Mutations in an antibody Fv directed at a clostridial biotin/lipoyl attachment protein

The binder covers a surface of short strands and loops on the biotin/lipoyl attachment protein from Clostridium, where hydrophobic side chains lie among polar and charged ones. All structures and outcomes described here come from computational prediction, and none has been measured.

Target sequence: MKYMVTVNNKKYEVEVMDNSQKENLENEIKNTNEIKEPLKAPMPGTIIDIKVNIGDSVKRGDTLFILEAMKMESEIASPWDGIIKEIQVIKGASVDTNDILAVFE

Starting Fv: VH: EVQLVESGGGLIQPGGSLRLSCVVSGFTVELALMSWIRQAPGKGLEWVSVIRSGDKTRYADSVKGRFTISRDSSQNTLYLQMNSLRAEDTAVYYCARVGNSTMAWGQGTLVTVSS VL: DIQMTQSPSPLSASVGDRVTITCQASQDISGDLNWYQQKPGKAPKLLIHDADKLQAGVPSRFSGSGSGTDFTFTISSLQPEDIATYYCQQYQGEPLTFGGGTKVEIK

Here is the predicted structure of the unmutated complex.
Amino acid sequence: MKYMVTVNNKKYEVEVMDNSQKENLENEIKNTNEIKEPLKAPMPGTIIDIKVNIGDSVKRGDTLFILEAMKMESEIASPWDGIIKEIQVIKGASVDTNDILAVFE
Amino acid sequence: EVQLVESGGGLIQPGGSLRLSCVVSGFTVELALMSWIRQAPGKGLEWVSVIRSGDKTRYADSVKGRFTISRDSSQNTLYLQMNSLRAEDTAVYYCARVGNSTMAWGQGTLVTVSS
Amino acid sequence: DIQMTQSPSPLSASVGDRVTITCQASQDISGDLNWYQQKPGKAPKLLIHDADKLQAGVPSRFSGSGSGTDFTFTISSLQPEDIATYYCQQYQGEPLTFGGGTKVEIK
């Protein structure tokens, strides 16, 4: 029996099993990828640089976007190690707080 | 495998309307930055419209007020509603997924606006 | 809008020739430039991104260079299958804009 369990805003697929299935659960837990929340704009502004493409592997802390607000540039870093699945903006886009910038695999 | 398949093109008189569809697979249309790009016969490529997160849209000045980009996440489909069509709208219309420097393109659908 | 000016158009060359296409942006676009190949009846195919980065599976005879406003696309040794129209495209800002295209023909 499989469940989706949310821990710290991250979703996991967990299978409940008897003793004969214990090794399979351990393997499925090891193979279940963390569901990563999209990266969102922290404030309104203009995206003036995008440093990644779809398919890129990134590390937590890598700068992915440069956001300009009130004539100041802010680096928007990846909150995850992961692979970029989608990029929801192009350079020059105006964004509001919580607009999605990137989606992870 | 990423695929984009456009449909809905055809011959229409000036002032008429058409709705183009682009069925996508290999990604979720609502999560992607989606665009329409057109090419008049024998001419270059022209950006038409884009839709992104929060259904935020932008349009080329040449189509603003006449064309509407939209999507239906339940059918994984992008649309372009084209109203008040003009002869200069005659083109092959491409659906595209934009990923910063990368694009995935459909094969296009032809719209001909002629009396 | 950022205007992209391509030259030459058209271009005729012999098999084996070095072919060079230039693209000029109306303002500084840093390295935010793509090169596409389009064959008749087909969608454009991305060959080069970030001005000089070759897409996977694209033959090494294709290359790009440049930054700022002036960019160059090169085919080091023209092959018969390279007959196509080539477009530059900037992605520094909305709207995305394209050069007028360079049709490459074998003479």

Residues are numbered sequentially along each chain, without an antibody numbering scheme. Binder residues are labelled heavy or light, and all others belong to the target.

In the starting model, heavy CDR-H1 and CDR-H2 lie against target Gln88 to Ile90, and CDR-H2 also reaches Asp96 and Asp99. CDR-H3 meets Glu86 and the stretch from Ile50 to Ile54, while the light chain covers Ile90 and Lys91. Each trial mutates the best design so far, called the parent, and is compared with it.

Trial 1. Under heavy R52K and heavy T102A, the interface is predicted to become much weaker. In CDR-H2, heavy Arg52 packs against Gln88 and Val89, hydrogen-bonds to the Ser94 backbone and forms a salt bridge with Asp99. Lysine keeps the charge but only grazes Gln88 and Ala93, perhaps because its shorter side chain cannot bridge partners as a guanidinium group does. In CDR-H3, heavy Ala102 gives up most of the threonine's packing on Asn53, so either mutation may contribute.

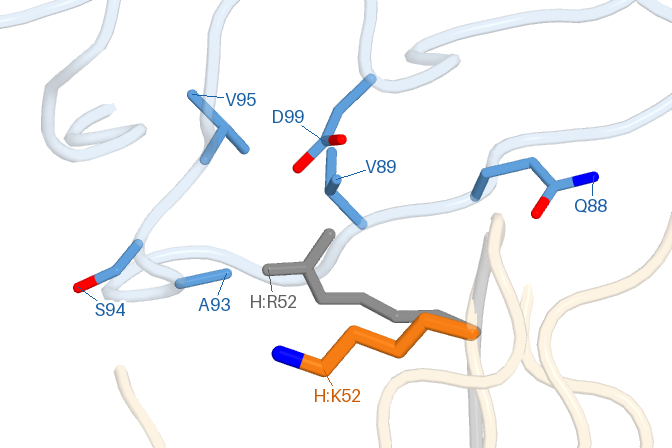
Heavy R52K near target Gln88, Val89, Ser94 and Asp99, with the old side chain gray, the new one orange and target residues blue. Here and below, any dashes link polar atoms that lie close in one sampled model; the discussion ignores those that don't recur across predictions.

Trial 2. The variant with heavy F27N and heavy R52Y is predicted to bind far less strongly than the parent. Heavy Tyr52 packs on Ala93 and keeps the hydrogen bond to the Ser94 backbone, but loses the Asp99 salt bridge and the packing on Gln88 and Val89. Heavy position 27, in CDR-H1, stays peripheral, brushing Lys85 instead of Glu86. Contacts around Gln88 rearrange, heavy Lys56 gains packing on Ser94, and heavy Arg97 leaves Ile54. Both replacements of heavy Arg52 lose the link to Asp99, which suggests that it matters, although neither is tested alone.

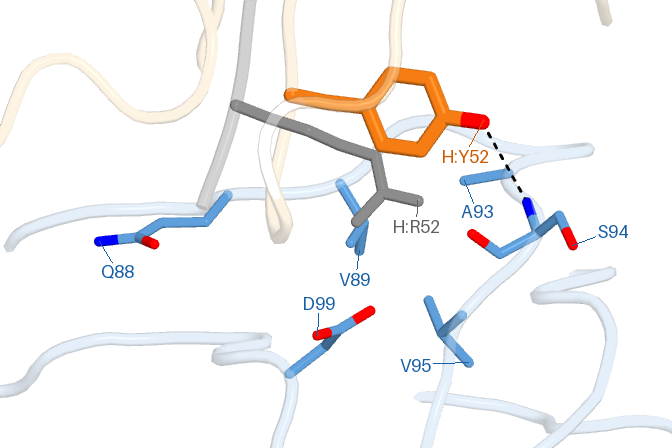
Heavy R52Y with target Gln88, Val89, Ala93, Ser94 and Asp99.

Trial 3. Heavy F27Y with heavy L33V is likely a setback. Heavy Tyr27, like the phenylalanine, hardly meets Glu86. Heavy Leu33 in CDR-H1 spans Gln88, Val89 and Ile90, whereas the shorter valine no longer reaches Ile90. Heavy Arg52 also trades packing on Val89 for Ala93 and loses its salt bridge to Asp99. The smaller side chain may therefore cost both hydrophobic contact and the positioning of a neighbour.

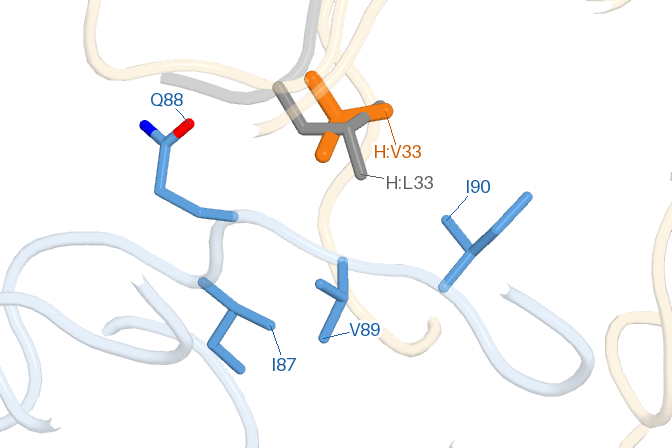
Heavy L33V beside target Ile87, Gln88, Val89 and Ile90.

Trial 4. With heavy A32K and heavy K56V, the modelled interface weakens sharply. In the parent, heavy Ala32 of CDR-H1 sits lightly against Glu86 and Gln88, and heavy Lys56 of CDR-H2 forms salt bridges with Asp96 and Asp99. The variant cannot be placed reliably on the target, so its contacts are unknown. Valine cannot pair with the aspartates, and a long lysine may not fit where the alanine sits.

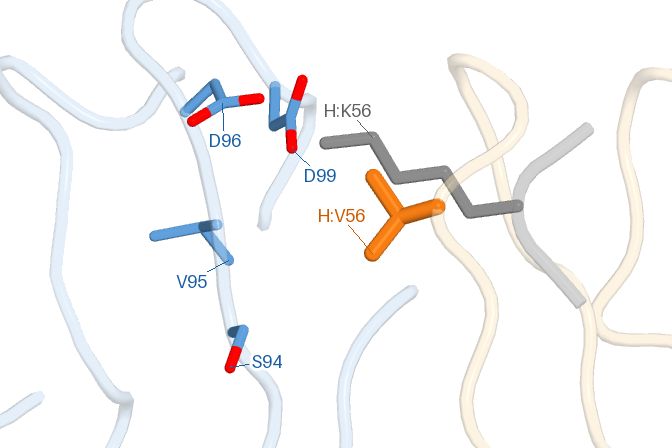
Heavy K56V with target Ser94, Val95, Asp96 and Asp99.

Trial 5. Heavy G99D with light Y91W gives weaker predicted binding than the parent. In CDR-H3, heavy Gly99 only skims Asn53, Ile54 and Ile87, while the aspartate packs on Asn53 and Ile54 and hydrogen-bonds to the Ile54 backbone. Light Trp91, in CDR-L3, packs on Lys91, which the tyrosine scarcely reaches. However, heavy Ser101 loses its backbone hydrogen bond to Asn53, and heavy Thr102 its packing there. The new contacts may thus come at the expense of the loop's existing fit.

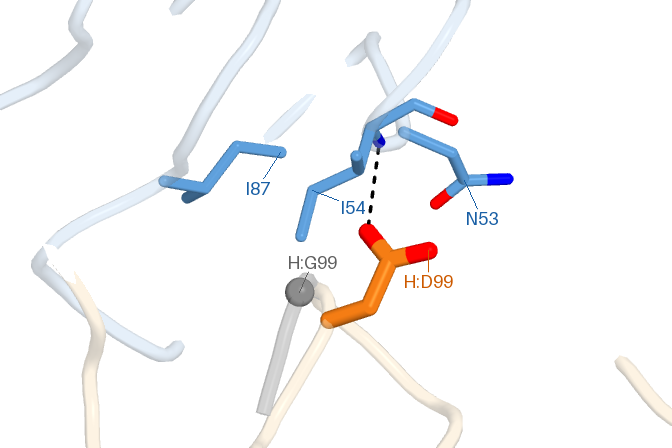
Heavy G99D next to target Asn53, Ile54 and Ile87.

Trial 6. Heavy A32P with heavy S53L is likely a large setback. In the parent, heavy Ser53 of CDR-H2 hydrogen-bonds through its backbone to Gln88 and packs on Ile100, and heavy Ala32 also borders Gln88. No dependable binding mode emerges for the variant. Leucine could crowd this spot and proline could distort CDR-H1, but their effects cannot be separated.

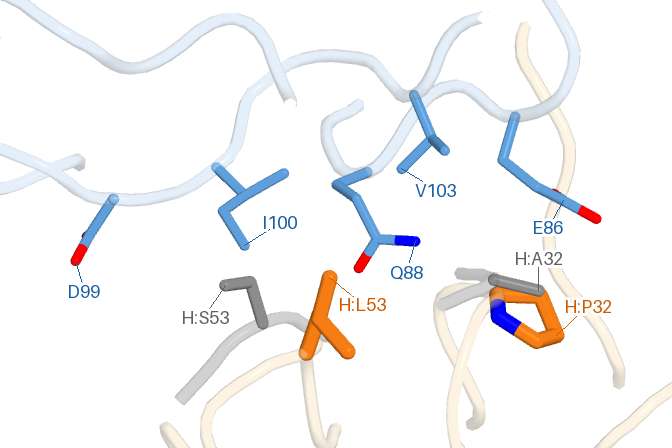
Heavy S53L and A32P with target Glu86, Gln88, Asp99, Ile100 and Val103.

Trial 7. Under heavy L33K and heavy K56P, the interface is expected to become far weaker. The variant's placement is uncertain, so any explanation rests on the parent's contacts. Lysine puts a charge where heavy Leu33 lies against hydrophobic Val89 and Ile90. Proline removes the charge that heavy Lys56 offers Asp96 and Asp99, and it also constrains the backbone.

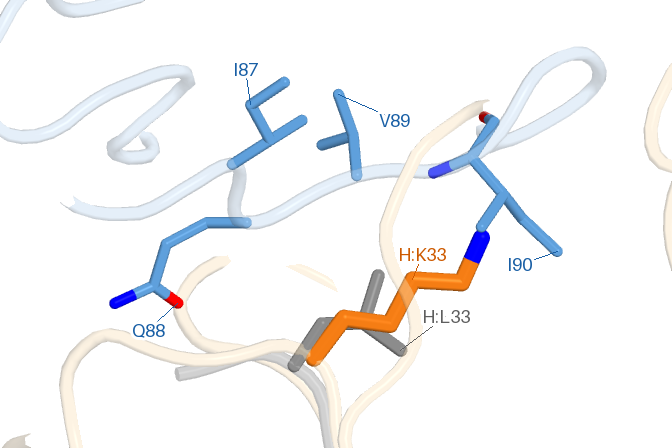
Heavy L33K, laid onto the parent's pose, with target Ile87, Gln88, Val89 and Ile90.

Trial 8. The heavy N100D variant is predicted to bind much less strongly than the parent. Heavy Asn100, in CDR-H3, packs on Ile50 and hydrogen-bonds to Asn53 and to the backbones of Ile50 and Val52. Aspartate has nearly the same shape, yet the variant finds no well-defined position on the target. A plausible reason is that a carboxylate cannot donate hydrogen bonds to backbone carbonyls and is costly to bury. Because this mutation is made alone, the loss can be assigned to it.

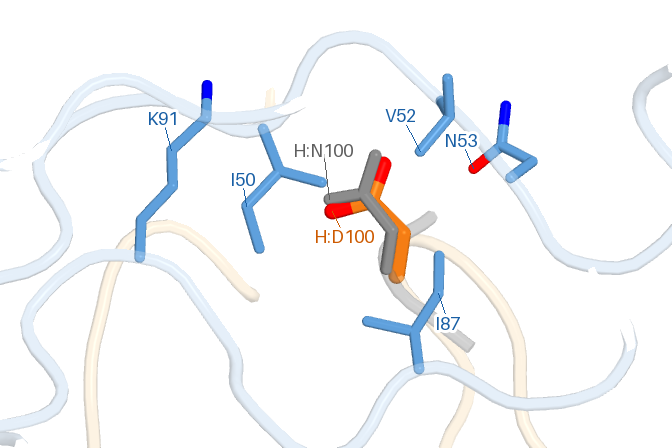
Heavy N100D among target Ile50, Val52, Asn53, Ile87 and Lys91.

Trial 9. Heavy A32T with heavy L33M is likely a major setback. These adjacent CDR-H1 positions face Glu86 and Gln88 to Ile90 in the parent, and the model cannot settle on an arrangement for the variant. Threonine adds branched bulk, while methionine is hydrophobic like leucine but longer and more flexible. The result suggests that shape matters here as well as hydrophobicity.

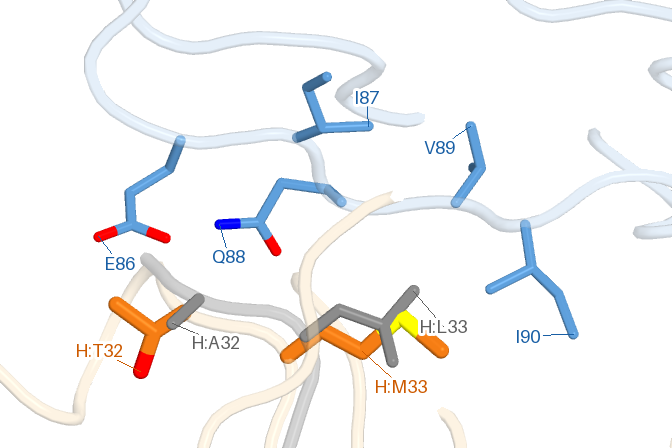
Heavy L33M and A32T with target residues Glu86 to Ile90.

Trial 10. Under light Q92N, the interface is predicted to become stronger. This CDR-L3 position makes only glancing contact with Lys91, whether it holds glutamine or the shorter asparagine. The contacts do not explain the gain. Light Q92N is carried forward into the new parent.

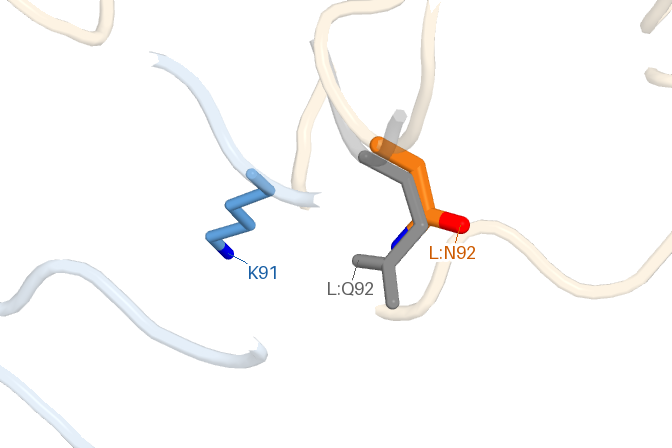
Light Q92N near target Lys91.

Trial 11. For heavy A32N with heavy G99Y, computed binding is far weaker than the parent's. Both mutations enlarge small residues that lightly touch the target, heavy Ala32 at Glu86 and Gln88 and heavy Gly99 at Asn53, Ile54 and Ile87. The variant has no reliable bound geometry. Limited room would fit this and the earlier replacements at both positions, although every one comes with a second mutation.

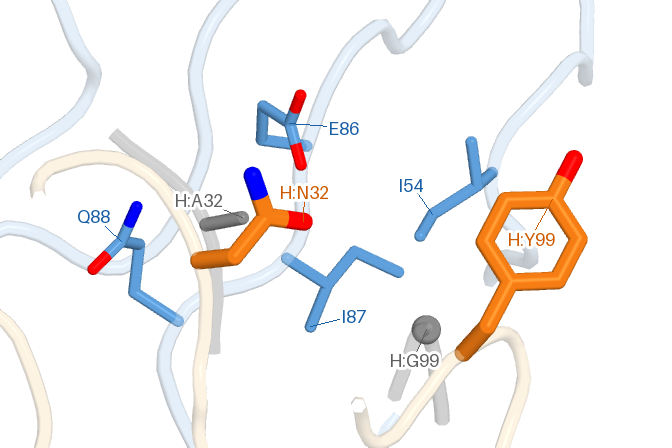
Heavy G99Y and A32N with target Ile54, Glu86, Ile87 and Gln88.

Trial 12. Heavy R97I with light E94F is likely a severe setback. In the parent, heavy Arg97 of CDR-H3 packs on Ile54 and forms a salt bridge with Glu86, while light Glu94 of CDR-L3 packs on Ile90. The prediction gives no trustworthy complex for the variant. Isoleucine cannot pair with Glu86, and phenylalanine may be too bulky beside Ile90, but the share of each is unknown.

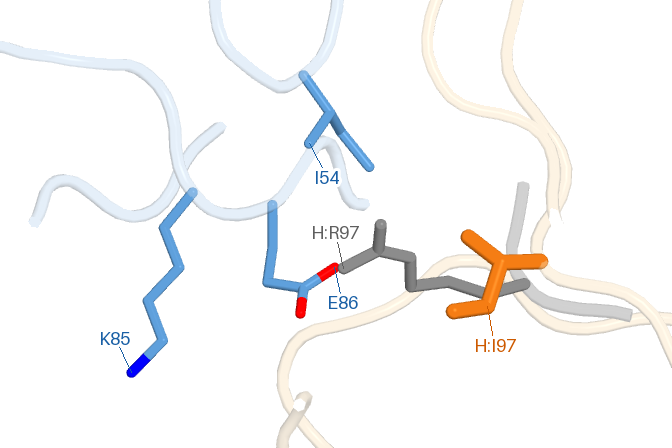
Heavy R97I, laid onto the parent's pose, with target Ile54, Lys85 and Glu86.

Trial 13. With heavy G54K and light Y91H, the modelled interface strengthens. Heavy Gly54 in CDR-H2 has no consistent contact with the target. The lysine hydrogen-bonds to the Thr97 backbone, packs on Asp99 and forms a salt bridge with it, adding positive charge at an acidic loop. Light His91, like the tyrosine, only brushes Lys91, and heavy Asn100 loses its hydrogen bond to the Ile50 backbone. The lysine offers the more visible explanation, but it is not tested alone. Both mutations are carried forward.

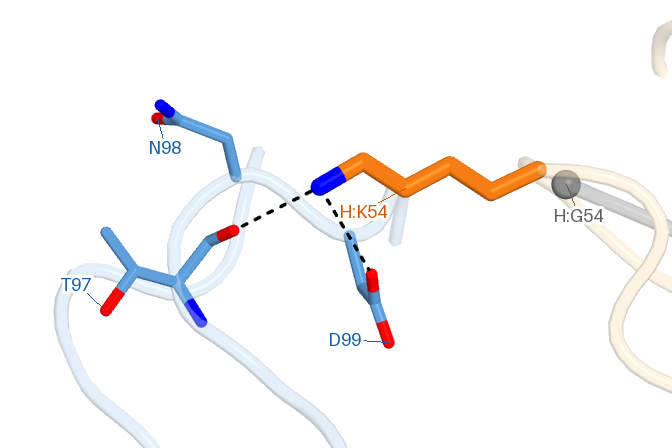
Heavy G54K with target Thr97, Asn98 and Asp99.

Trial 14. The heavy N100Q variant is expected to bind less strongly than the parent. Heavy Asn100 now packs on Ile50 and Ile87 and hydrogen-bonds to Asn53 and the Val52 backbone. Glutamine retains only the packing on Ile50, probably because its extra methylene carries the amide out of register. Together with trial 8, this suggests that the site needs both the length and the neutral amide of asparagine.

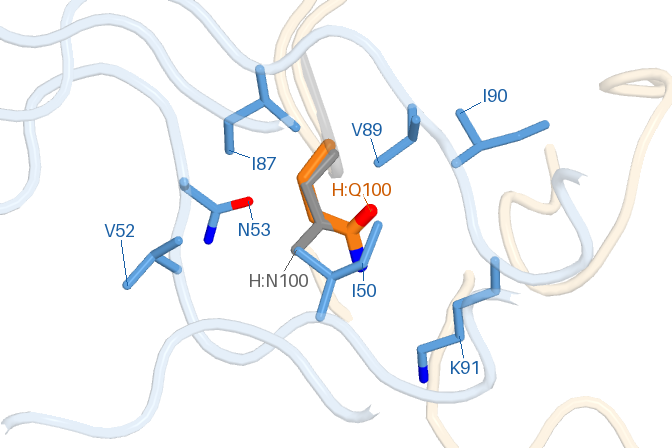
Heavy N100Q among target Ile50, Val52, Asn53, Ile87 and Lys91.

Trial 15. Heavy E30Y with light D32W is likely a setback. Heavy position 30, in CDR-H1, has only marginal contact with Gln88 before and after. In CDR-L1, light Asp32 packs on Lys91 and forms a salt bridge with it, whereas tryptophan keeps only the packing. Heavy Asn100 gains a hydrogen bond to Lys91, but this may not make up for the lost charge pairing.

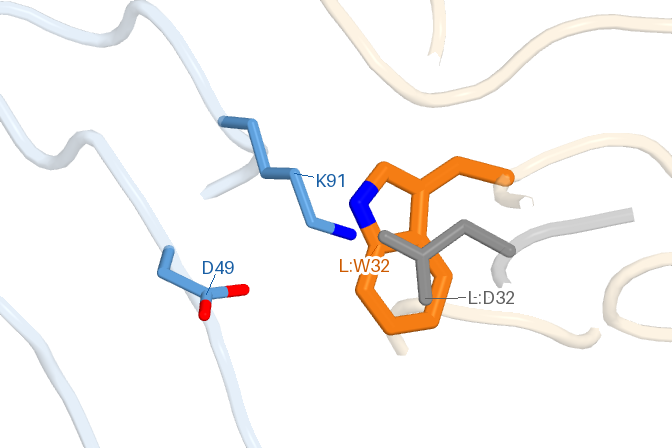
Light D32W with target Asp49 and Lys91.

Trial 16. Under heavy F27L and heavy L31E, the interface is predicted to become stronger. In CDR-H1, heavy Glu31 keeps the leucine's backbone hydrogen bond to Gln88 and its packing on Val103, and adds a salt bridge with Lys85. Heavy Leu27 stays at the fringe of Glu86, while heavy Ala32 and heavy Arg97 both gain packing on that residue. The added charge pair is a plausible source of the gain, though the mutations are not separated. Both are carried forward.

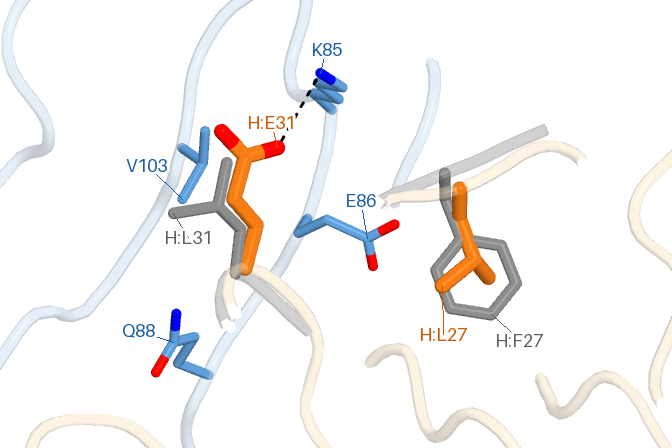
Heavy L31E and F27L with target Lys85, Glu86, Gln88 and Val103.

The best design overall is that of trial 16, which carries heavy F27L, L31E and G54K and light Y91H and Q92N. Its interface is modelled with confidence, and it is predicted to bind far more strongly than the starting Fv.

Final Fv: VH: EVQLVESGGGLIQPGGSLRLSCVVSGLTVEEALMSWIRQAPGKGLEWVSVIRSKDKTRYADSVKGRFTISRDSSQNTLYLQMNSLRAEDTAVYYCARVGNSTMAWGQGTLVTVSS VL: DIQMTQSPSPLSASVGDRVTITCQASQDISGDLNWYQQKPGKAPKLLIHDADKLQAGVPSRFSGSGSGTDFTFTISSLQPEDIATYYCQQHNGEPLTFGGGTKVEIK

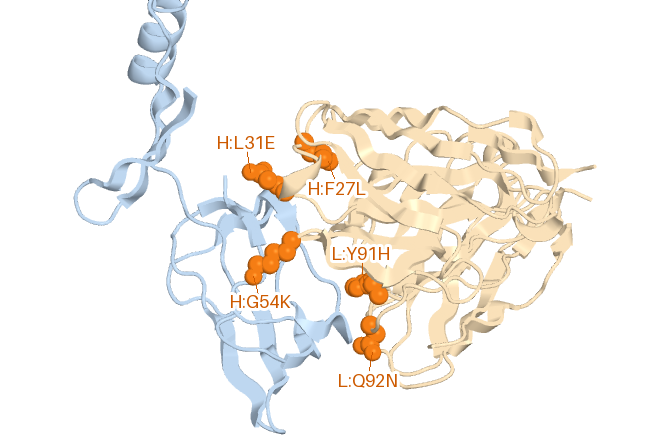
The final complex, with the target pale blue, the binder pale orange and side chains that differ from the start as orange spheres.

The predictions favor a binder that matches this target's charges patch by patch. The acidic loop at Asp96 and Asp99 suits long basic side chains, here heavy Arg52, Lys54 and Lys56, and Glu86 suits heavy Arg97. Target Lys85 and Lys91 suit carboxylates, supplied by heavy Glu31 and light Asp32. Between these patches, heavy Leu33 covers Gln88 and Val89, light Glu94 and Leu96 pack on Ile90, and a small polar heavy Ser53 hydrogen-bonds to Gln88 and the Ile100 backbone. The stretch from Ile50 to Asn53 favors asparagine at heavy 100, supported by heavy Ser101. Light Asn92 is also favored, for no evident structural reason.

The clearest changes to avoid are a negative charge or a longer amide at heavy 100. Evidence from paired mutations also argues against removing salt bridges, replacing heavy Arg52 or Leu33 even with similar residues, and enlarging heavy Ala32, Ser53 or Gly99. The predictions instead favor keeping these positions and adding complementary charge at the edge of the interface, where it can reach a partner without displacing existing contacts.